The starting design is a nanobody that, as modelled, lies against a mostly helical surface of prefoldin subunit 4 from Pucciniales, the rust fungi. All structures and binding effects here come from computation, and none is measured.

Target: MRMLHSSAADEPEVEVNQADQANINRFSNLNVQYEELEAKLQAKKDELDYLSELETDLMMLDDDELVMYKLETSLVHMTPAKATELNERNQKKLSDTVDRLQADLEKCDEEMSQLKKLLYKKFGNTINLERNEPA

Starting nanobody: EVQLQESGGGLVQAGGSLRLSCAASGSLDNVFFEGWYRQAPGKQREVVAVIFTNGITLYVDSVKGRFTISRDNAKNTVYLQMNSLKPEDTAVYYCNVNFPSSGGRNEWGKGTLVTVSS

Predicted complex (target, then binder):
């Protein structure tokens, strides 16, 4: 426990303990997770957009022509009907992934907000905590 | 809009020193904390040091006594003085500004490479 000289009224010394260090470490790890989740979510949304455009293109083809549809790393010849079926399955899987990533991002955001509140209460003494403006 | 520019990285021998700088362009209103993070190859990015607006600093245990974070408010610049560098300090170092609004609102620099040779 140490005493600090103050230029104003005596204010309590803000002691940094192991719990505080743990909280900032956890917050920092969540910061990194949030950035990674956000990037993954955007990439999956872009893929979903591509599949939606492809669905429209497939609907315009004659049933008697083969198309090349990407299956993992290979292009496979198939009917437009079969390609449409596979594309719809891929769209569903990708949409489910987007929903999961969105939920993970929200959980990450919630825990970060709780940690900010704790850290801000102890270490933030000059900011308008209750007046949040859109960033 | 805030943009962060790191500088001061490079190659240094073990036991040596480097001073990293992070200059901010734009408005830094309502900052919660500013900090330095690092990421070694194949590892997660980890906090190194943070400085809050009231001047309180926190350090990860592995750098306590060797690294010092400081802020020059007039220049909108945060520094990381790194002394007694070890090969395990080798990483890309990132500047970070965190805002008190809810969620994960952060601004990150592009990173500066620090390599500590034995």
């Amino acid at each position: 426990m140490r005493m600090l000289h103050s230029s104003a009224a005596d204010e309590p010394e803000v002691e940094v303990n192991q719990a505080d260090q743990a909280n900032i470490n956890r917050f920092s790890n969540l910061n990194v997770q949030y950035e990674e989740l956000e990037a993954k979510l955007q990439a999956k949304k872009d893929e979903l957009d591509y599949l939606s455009e492809l669905e429209t293109d497939l609907m315009m083809l004659d049933d008697d022509e083969l198309v090349m549809y990407k299956l993992e790393t290979s292009l496979v010849h198939m009917t437009p009907a079969k390609a449409t079926e596979l594309n719809e399955r891929n769209q569903k899987k990708l949409s489910d992934t987007v929903d999961r990533l969105q939920a993970d991002l929200e959980k990450c955001d919630e825990e970060m907000s709780q940690l900010k509140k704790l850290l801000y209460k102890k270490f933030g003494n000059t900011i308008n905590l209750e007046r949040n403006e859109p960033a | 809009e805030v943009q962060l520019q790191e500088s001061g990285g490079g190659l240094v021998q073990a036991g040596g020193s480097l001073r990293l700088s992070c200059a901010a362009s734009g408005s830094l209103d309502n900052v919660f904390f500013e900090g330095w993070y690092r990421q070694a190859p194949g590892k997660q990015r980890e906090v190194v040091a943070v400085i809050f607006t009231n001047g309180i600093t926190l350090y990860v245990d592995s750098v306590k006594g060797r690294f010092t974070i400081s802020r020059d408010n007039a220049k909108n610049t945060v520094y990381l003085q790194m002394n007694s560098l070890k090969p395990e300090d080798t990483a890309v170092y990132y500047c970070n500004v965190n805002f008190p609004s809810s969620g994960g609102r952060n601004e990150w620099g592009k990173g500066t490479l620090v390599t500590v040779s034995s």

Numbering runs sequentially along each chain rather than by an antibody scheme. Binder F32 in CDR1 rests against target K116, L119 and Y120, while F52 and I56 in CDR2 meet target F123. The CDR3 backbone hydrogen-bonds to target D109, S113 and K116, and the framework lies along the helix bearing target S28, N31, V32 and E35. Each step is compared with the working design, the best one so far.

## Step 1

Q: What do N54Y in CDR2 and P100E in CDR3 do together?

A: Predicted affinity is lower, and the pair is dropped. N54 hydrogen-bonds to the backbone of target F123, and P100 leans against target Y120. The variant cannot be placed reliably, so its contacts are unknown and neither mutation can be singled out.

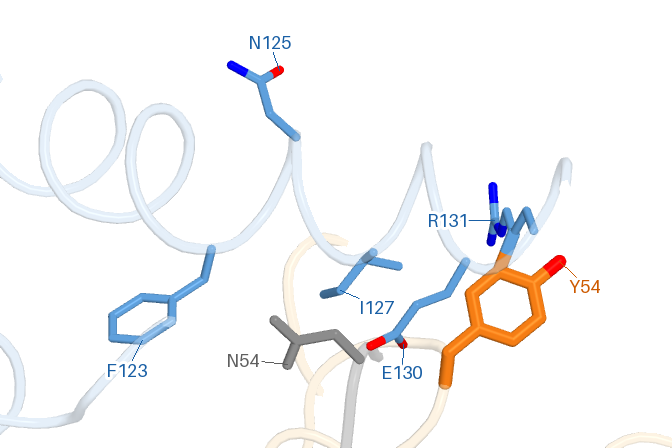
N54Y, with the old side chain gray, the new one orange, and target residues including F123 and N125 blue. Here and below, any dashes link polar atoms that lie close in one sampled model; the text follows the consensus of the predictions, so the two can differ.

## Step 2

Q: Does T53S, removing a methyl group in CDR2, matter?

A: The design ranks about the same. Threonine makes no consistent contact and serine only grazes target N125, so T53 stays.

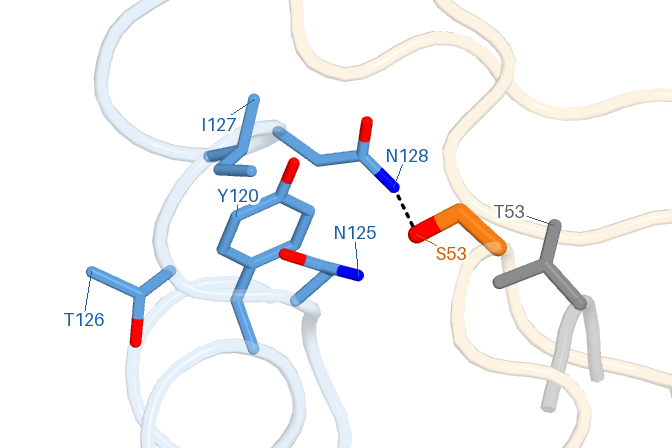
T53S with target Y120, N125 and N128.

## Step 3

Q: How does G103S in CDR3 fare?

A: Predicted affinity is essentially unchanged, and glycine stays. Its backbone hydrogen-bonds to target S113 and K116, but the variant's pose is too uncertain to show whether serine does likewise.

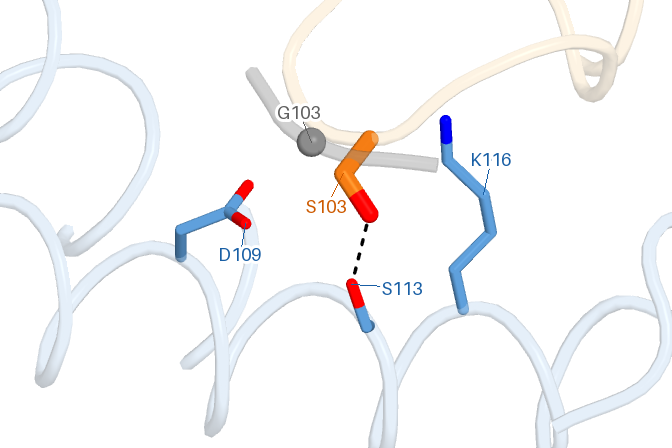
G103S with target D109, S113 and K116.

## Step 4

Q: What about a hydrophobic side chain in CDR3, S101L?

A: It is a comparable predicted binder and is not kept. S101 bonds to target K116 through its backbone, which leucine could in principle do too, though no dependable pose confirms it.

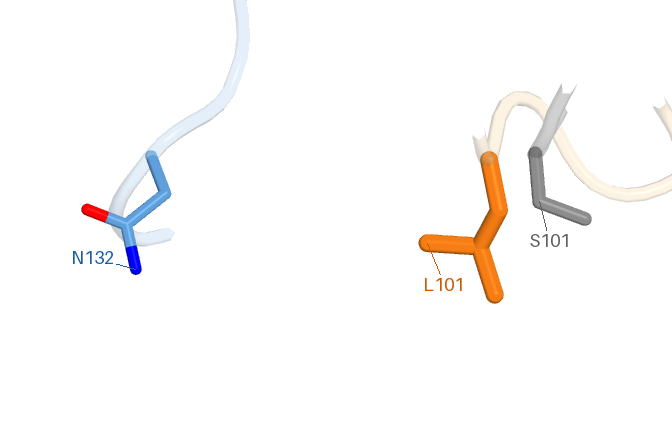
S101L with target N132.

## Step 5

Q: Does Y59H, at the end of CDR2, change anything?

A: The ranking holds level, so tyrosine remains. It only brushes target Q21, suggesting little to lose, and the histidine variant's placement is unresolved.

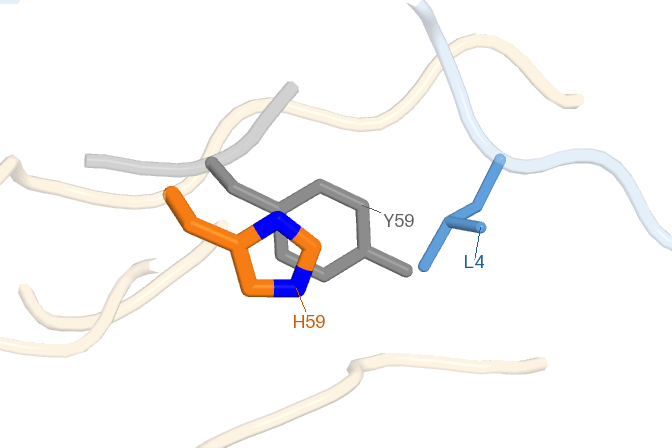
Y59H with target L4.

## Step 6

Q: What comes of adding a ring to CDR3 with S102Y?

A: Predicted affinity stays about the same, and serine is retained. It skims target D109 and S113, whereas tyrosine settles against S113 and P134. Binder G104 loses its backbone hydrogen bond to target D109, perhaps cancelling the gain.

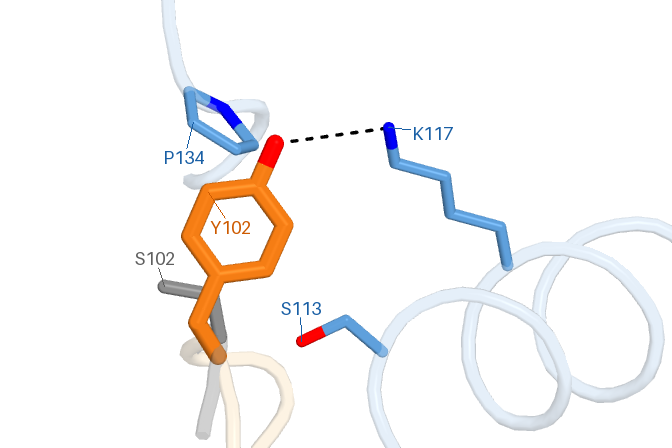
S102Y with target S113, K117 and P134.

## Step 7

Q: How does a negative charge in CDR2, T53E, fare?

A: Predicted affinity is higher, and this becomes the working design. Threonine has no lasting contact, while the longer glutamate just reaches target F123 and N125. Such light contact does not explain the gain.

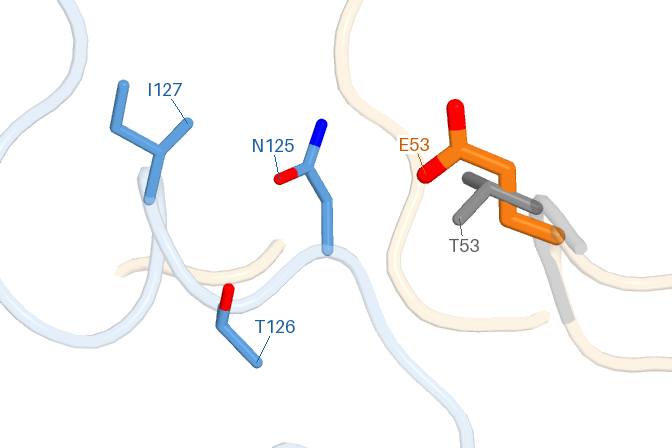
T53E with target N125, T126 and I127.

## Step 8

Q: What follows from F32D in CDR1 with F99W in CDR3?

A: The variant ranks about the same and is set aside. F32's contacts with target K116, L119 and Y120 give way to a salt bridge between D32 and target R89, and W99 lacks F99's backbone bond to K116. The nanobody adopts a different pose, so the tie does not show that the original site accepts aspartate.

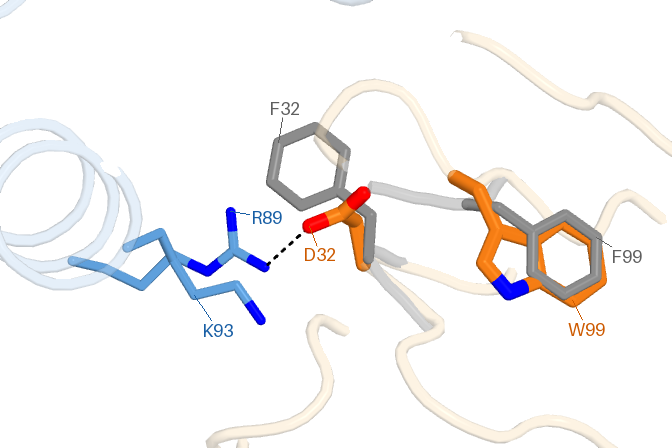
F32D and F99W with target R89 and K93, the old binder laid onto the new pose.

## Step 9

Q: And F32Y with F99I at the same positions?

A: This is expected to be a much weaker binder, and it is discarded. No trustworthy pose emerges. A hydroxyl may fit poorly beside target L119 and Y120, or a β-branched isoleucine may disturb the backbone that bonds to target K116; this step cannot separate the two.

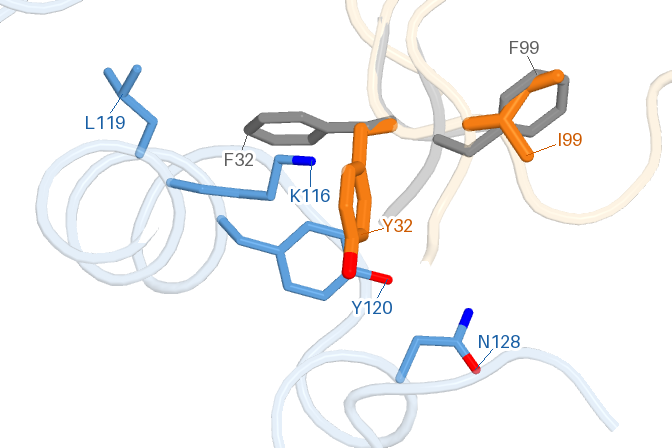
F32Y and F99I with target K116, L119 and Y120, the variant laid onto the earlier design's pose.

## Step 10

Q: What happens with L58F in CDR2 and P100Q in CDR3?

A: The result is a better predicted binder, and both mutations carry forward. Leucine touches target V16 and I24, while the broader phenylalanine covers Q21 and I24. Q100 keeps proline's contact with target Y120. Binder E53 also gains target I127, and binder F33 loses target I24. Neither mutation alone can claim the improvement here.

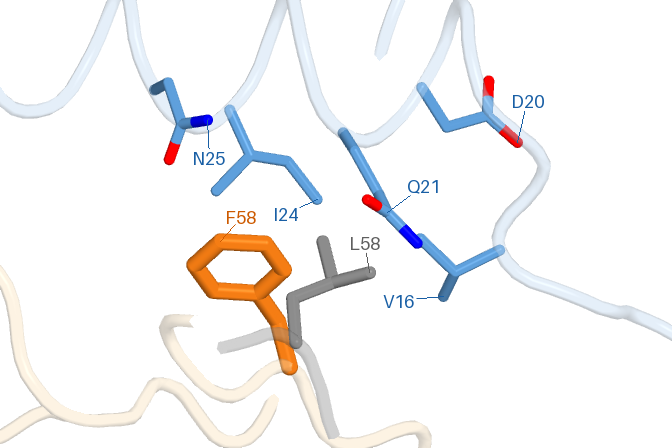
L58F with target V16, Q21, I24 and N25.

## Step 11

Q: What is the effect of shrinking side chains with F33V in CDR1 and S102G in CDR3?

A: The design ranks better, and both join the working design. V33 touches target F27 more lightly than F33 does, and position 102 remains marginal. Binder F32 now reaches F27 and framework W108 reaches target V32, although E53 loses target I127 and S101 its bond to target K116. The smaller residues may let their neighbours settle closer.

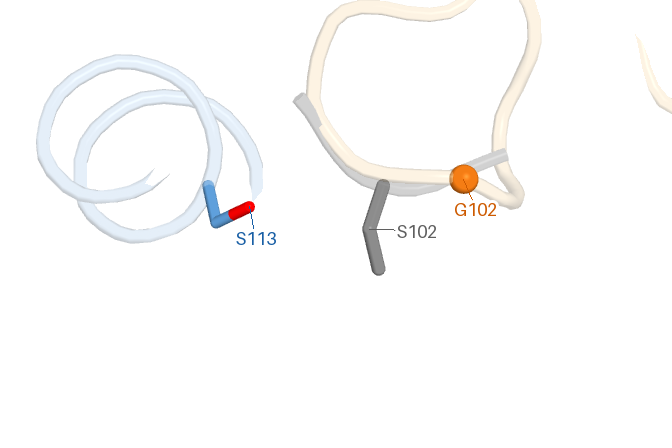
S102G with target S113.

## Step 12

Q: Do N54D and G55S in CDR2 make a difference?

A: Predicted affinity is much as before, so neither is kept. Aspartate, similar in shape to asparagine, still rests against target F123, and position 55 stays out of regular contact.

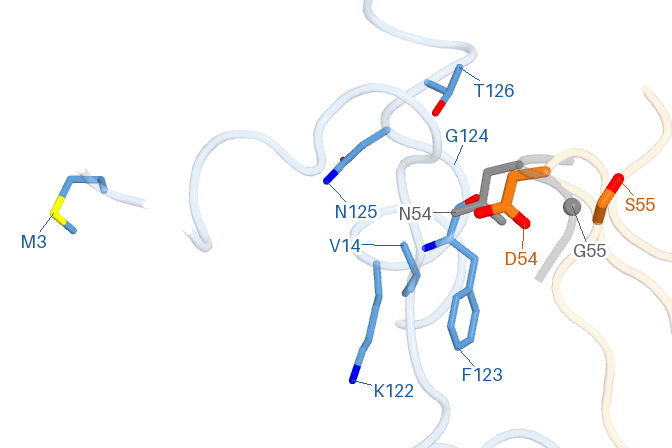
N54D and G55S with target K122, F123, G124 and N125.

## Step 13

Q: How about adding bulk with G55K in CDR2 and G103W in CDR3?

A: The variant ranks level, and both glycines stay. K55 finds no stable partner, and W103 trades the backbone bond to target K116 for contact with target P134. Binder F58 gains target F123 while W108 loses target V32, so the exchanges may balance.

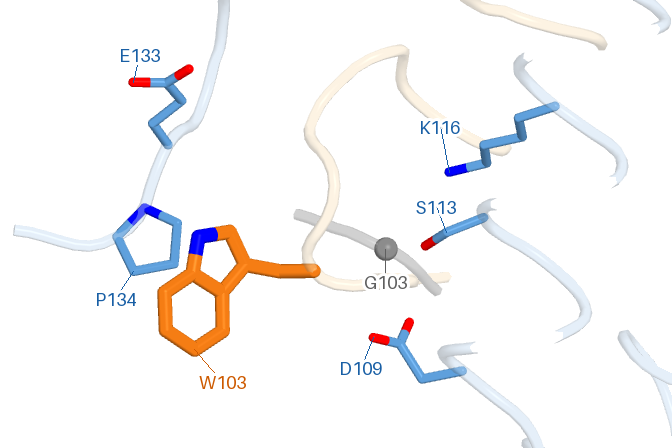
G103W with target S113, K116 and P134.

## Step 14

Q: What does F58I in CDR2 do alongside G103S in CDR3?

A: It gives a similar predicted binder, and the working design stands. Isoleucine keeps target I24 but swaps Q21 for V16, and S103 preserves the backbone bond to target K116. Binder V50, F52 and Y59 pick up target I24, L119 and Q21 respectively, possibly making up for the missing ring, while W108 loses target V32.

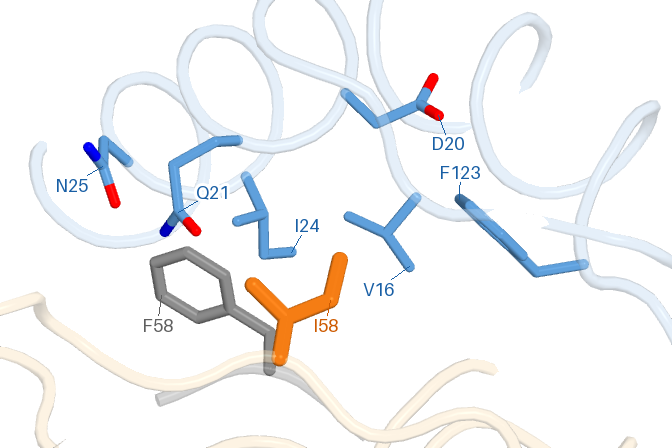
F58I with target V16, Q21, I24 and N25.

## Step 15

Q: What if N106G removes a side chain late in CDR3?

A: The variant is expected to be a stronger binder and becomes the working design. N106's hydrogen bond to target N31 disappears, but neighbouring R105 now lies against target Y34 and forms a salt bridge with target E38. Glycine's flexibility plausibly lets the arginine reach them.

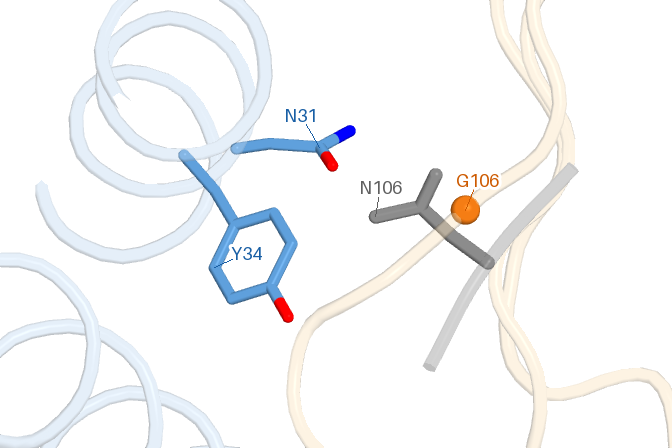
N106G with target N31 and Y34.

## Step 16

Q: How does restoring the original leucine in CDR2, F58L, turn out?

A: It is a poorer predicted binder, so F58 stays. Phenylalanine by now spans target Q21, I24 and N25, and leucine misses N25. This isolated mutation suggests that the ring's broader coverage helps here, although isoleucine holds level when paired with G103S in the earlier design.

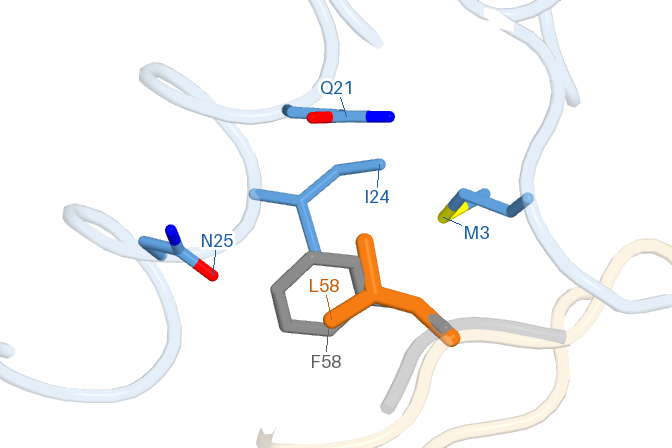
F58L with target Q21, I24 and N25.

## Step 17

Q: What results from F32L in CDR1 with F99Y in CDR3?

A: Predicted affinity hardly moves, and the pair is not adopted. Leucine loses target F27 but holds K116, L119 and Y120, and Y99 keeps the backbone bond to K116. Binder F52 and E53 gain target L119 and G124 respectively, which may compensate.

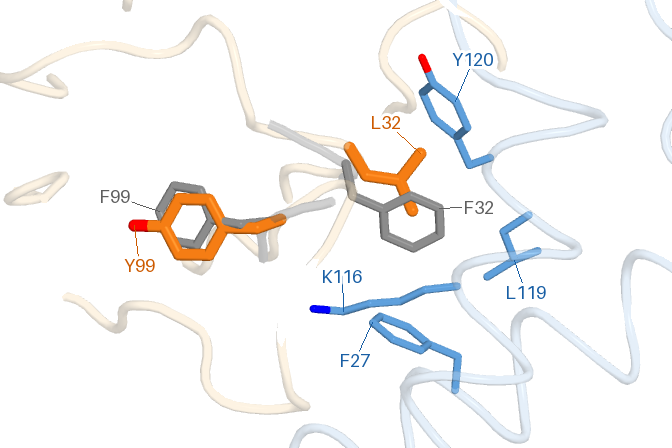
F32L and F99Y with target F27, K116, L119 and Y120.

## The design and its target

The best design is that of step 15, carrying F33V, T53E, L58F, P100Q, S102G and N106G. It ranks far better than the start, and its predicted interface is moderately confident.

Final nanobody: EVQLQESGGGLVQAGGSLRLSCAASGSLDNVFVEGWYRQAPGKQREVVAVIFENGITFYVDSVKGRFTISRDNAKNTVYLQMNSLKPEDTAVYYCNVNFQSGGGRGEWGKGTLVTVSS

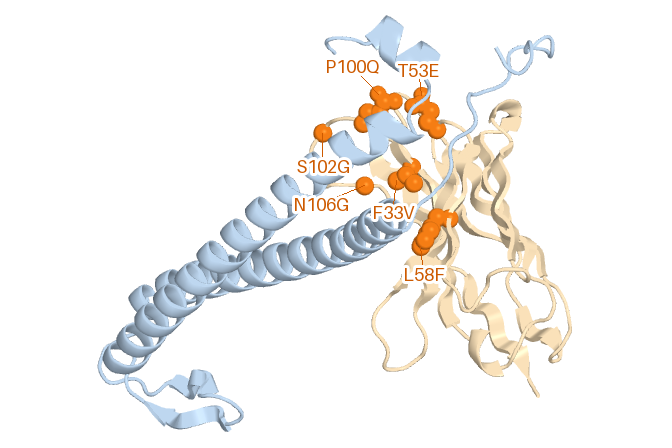
The final complex, with the target pale blue, the binder pale orange and the side chains that differ from the start as orange spheres.

The predictions favor hydrophobic cover for target I24, F27, L119, Y120 and F123. Binder position 32 suits phenylalanine, with leucine tolerated alongside F99Y. F52 and I56 meet target F123, and phenylalanine is preferred over leucine at binder position 58. Framework Y37, R45, V47 and W108 cover the helix around target S28 and V32.

Polar contacts surround this patch. Glutamate is favored at binder position 53, and in the final model it hydrogen-bonds to target Y120, N128 and the N125 backbone. CDR3 offers backbone bonds to target K116 and D109, N96 and N98 bond to target N31, and R105 pairs with target E38. Glycine is favored at binder position 106, as are small residues at 33 and 102 together.

The predictions argue against N54Y with P100E and especially F32Y with F99I, while F32D with F99W moves the binder without benefit. Extra bulk at binder positions 55 and 101–103 brings no predicted gain in the variants tried.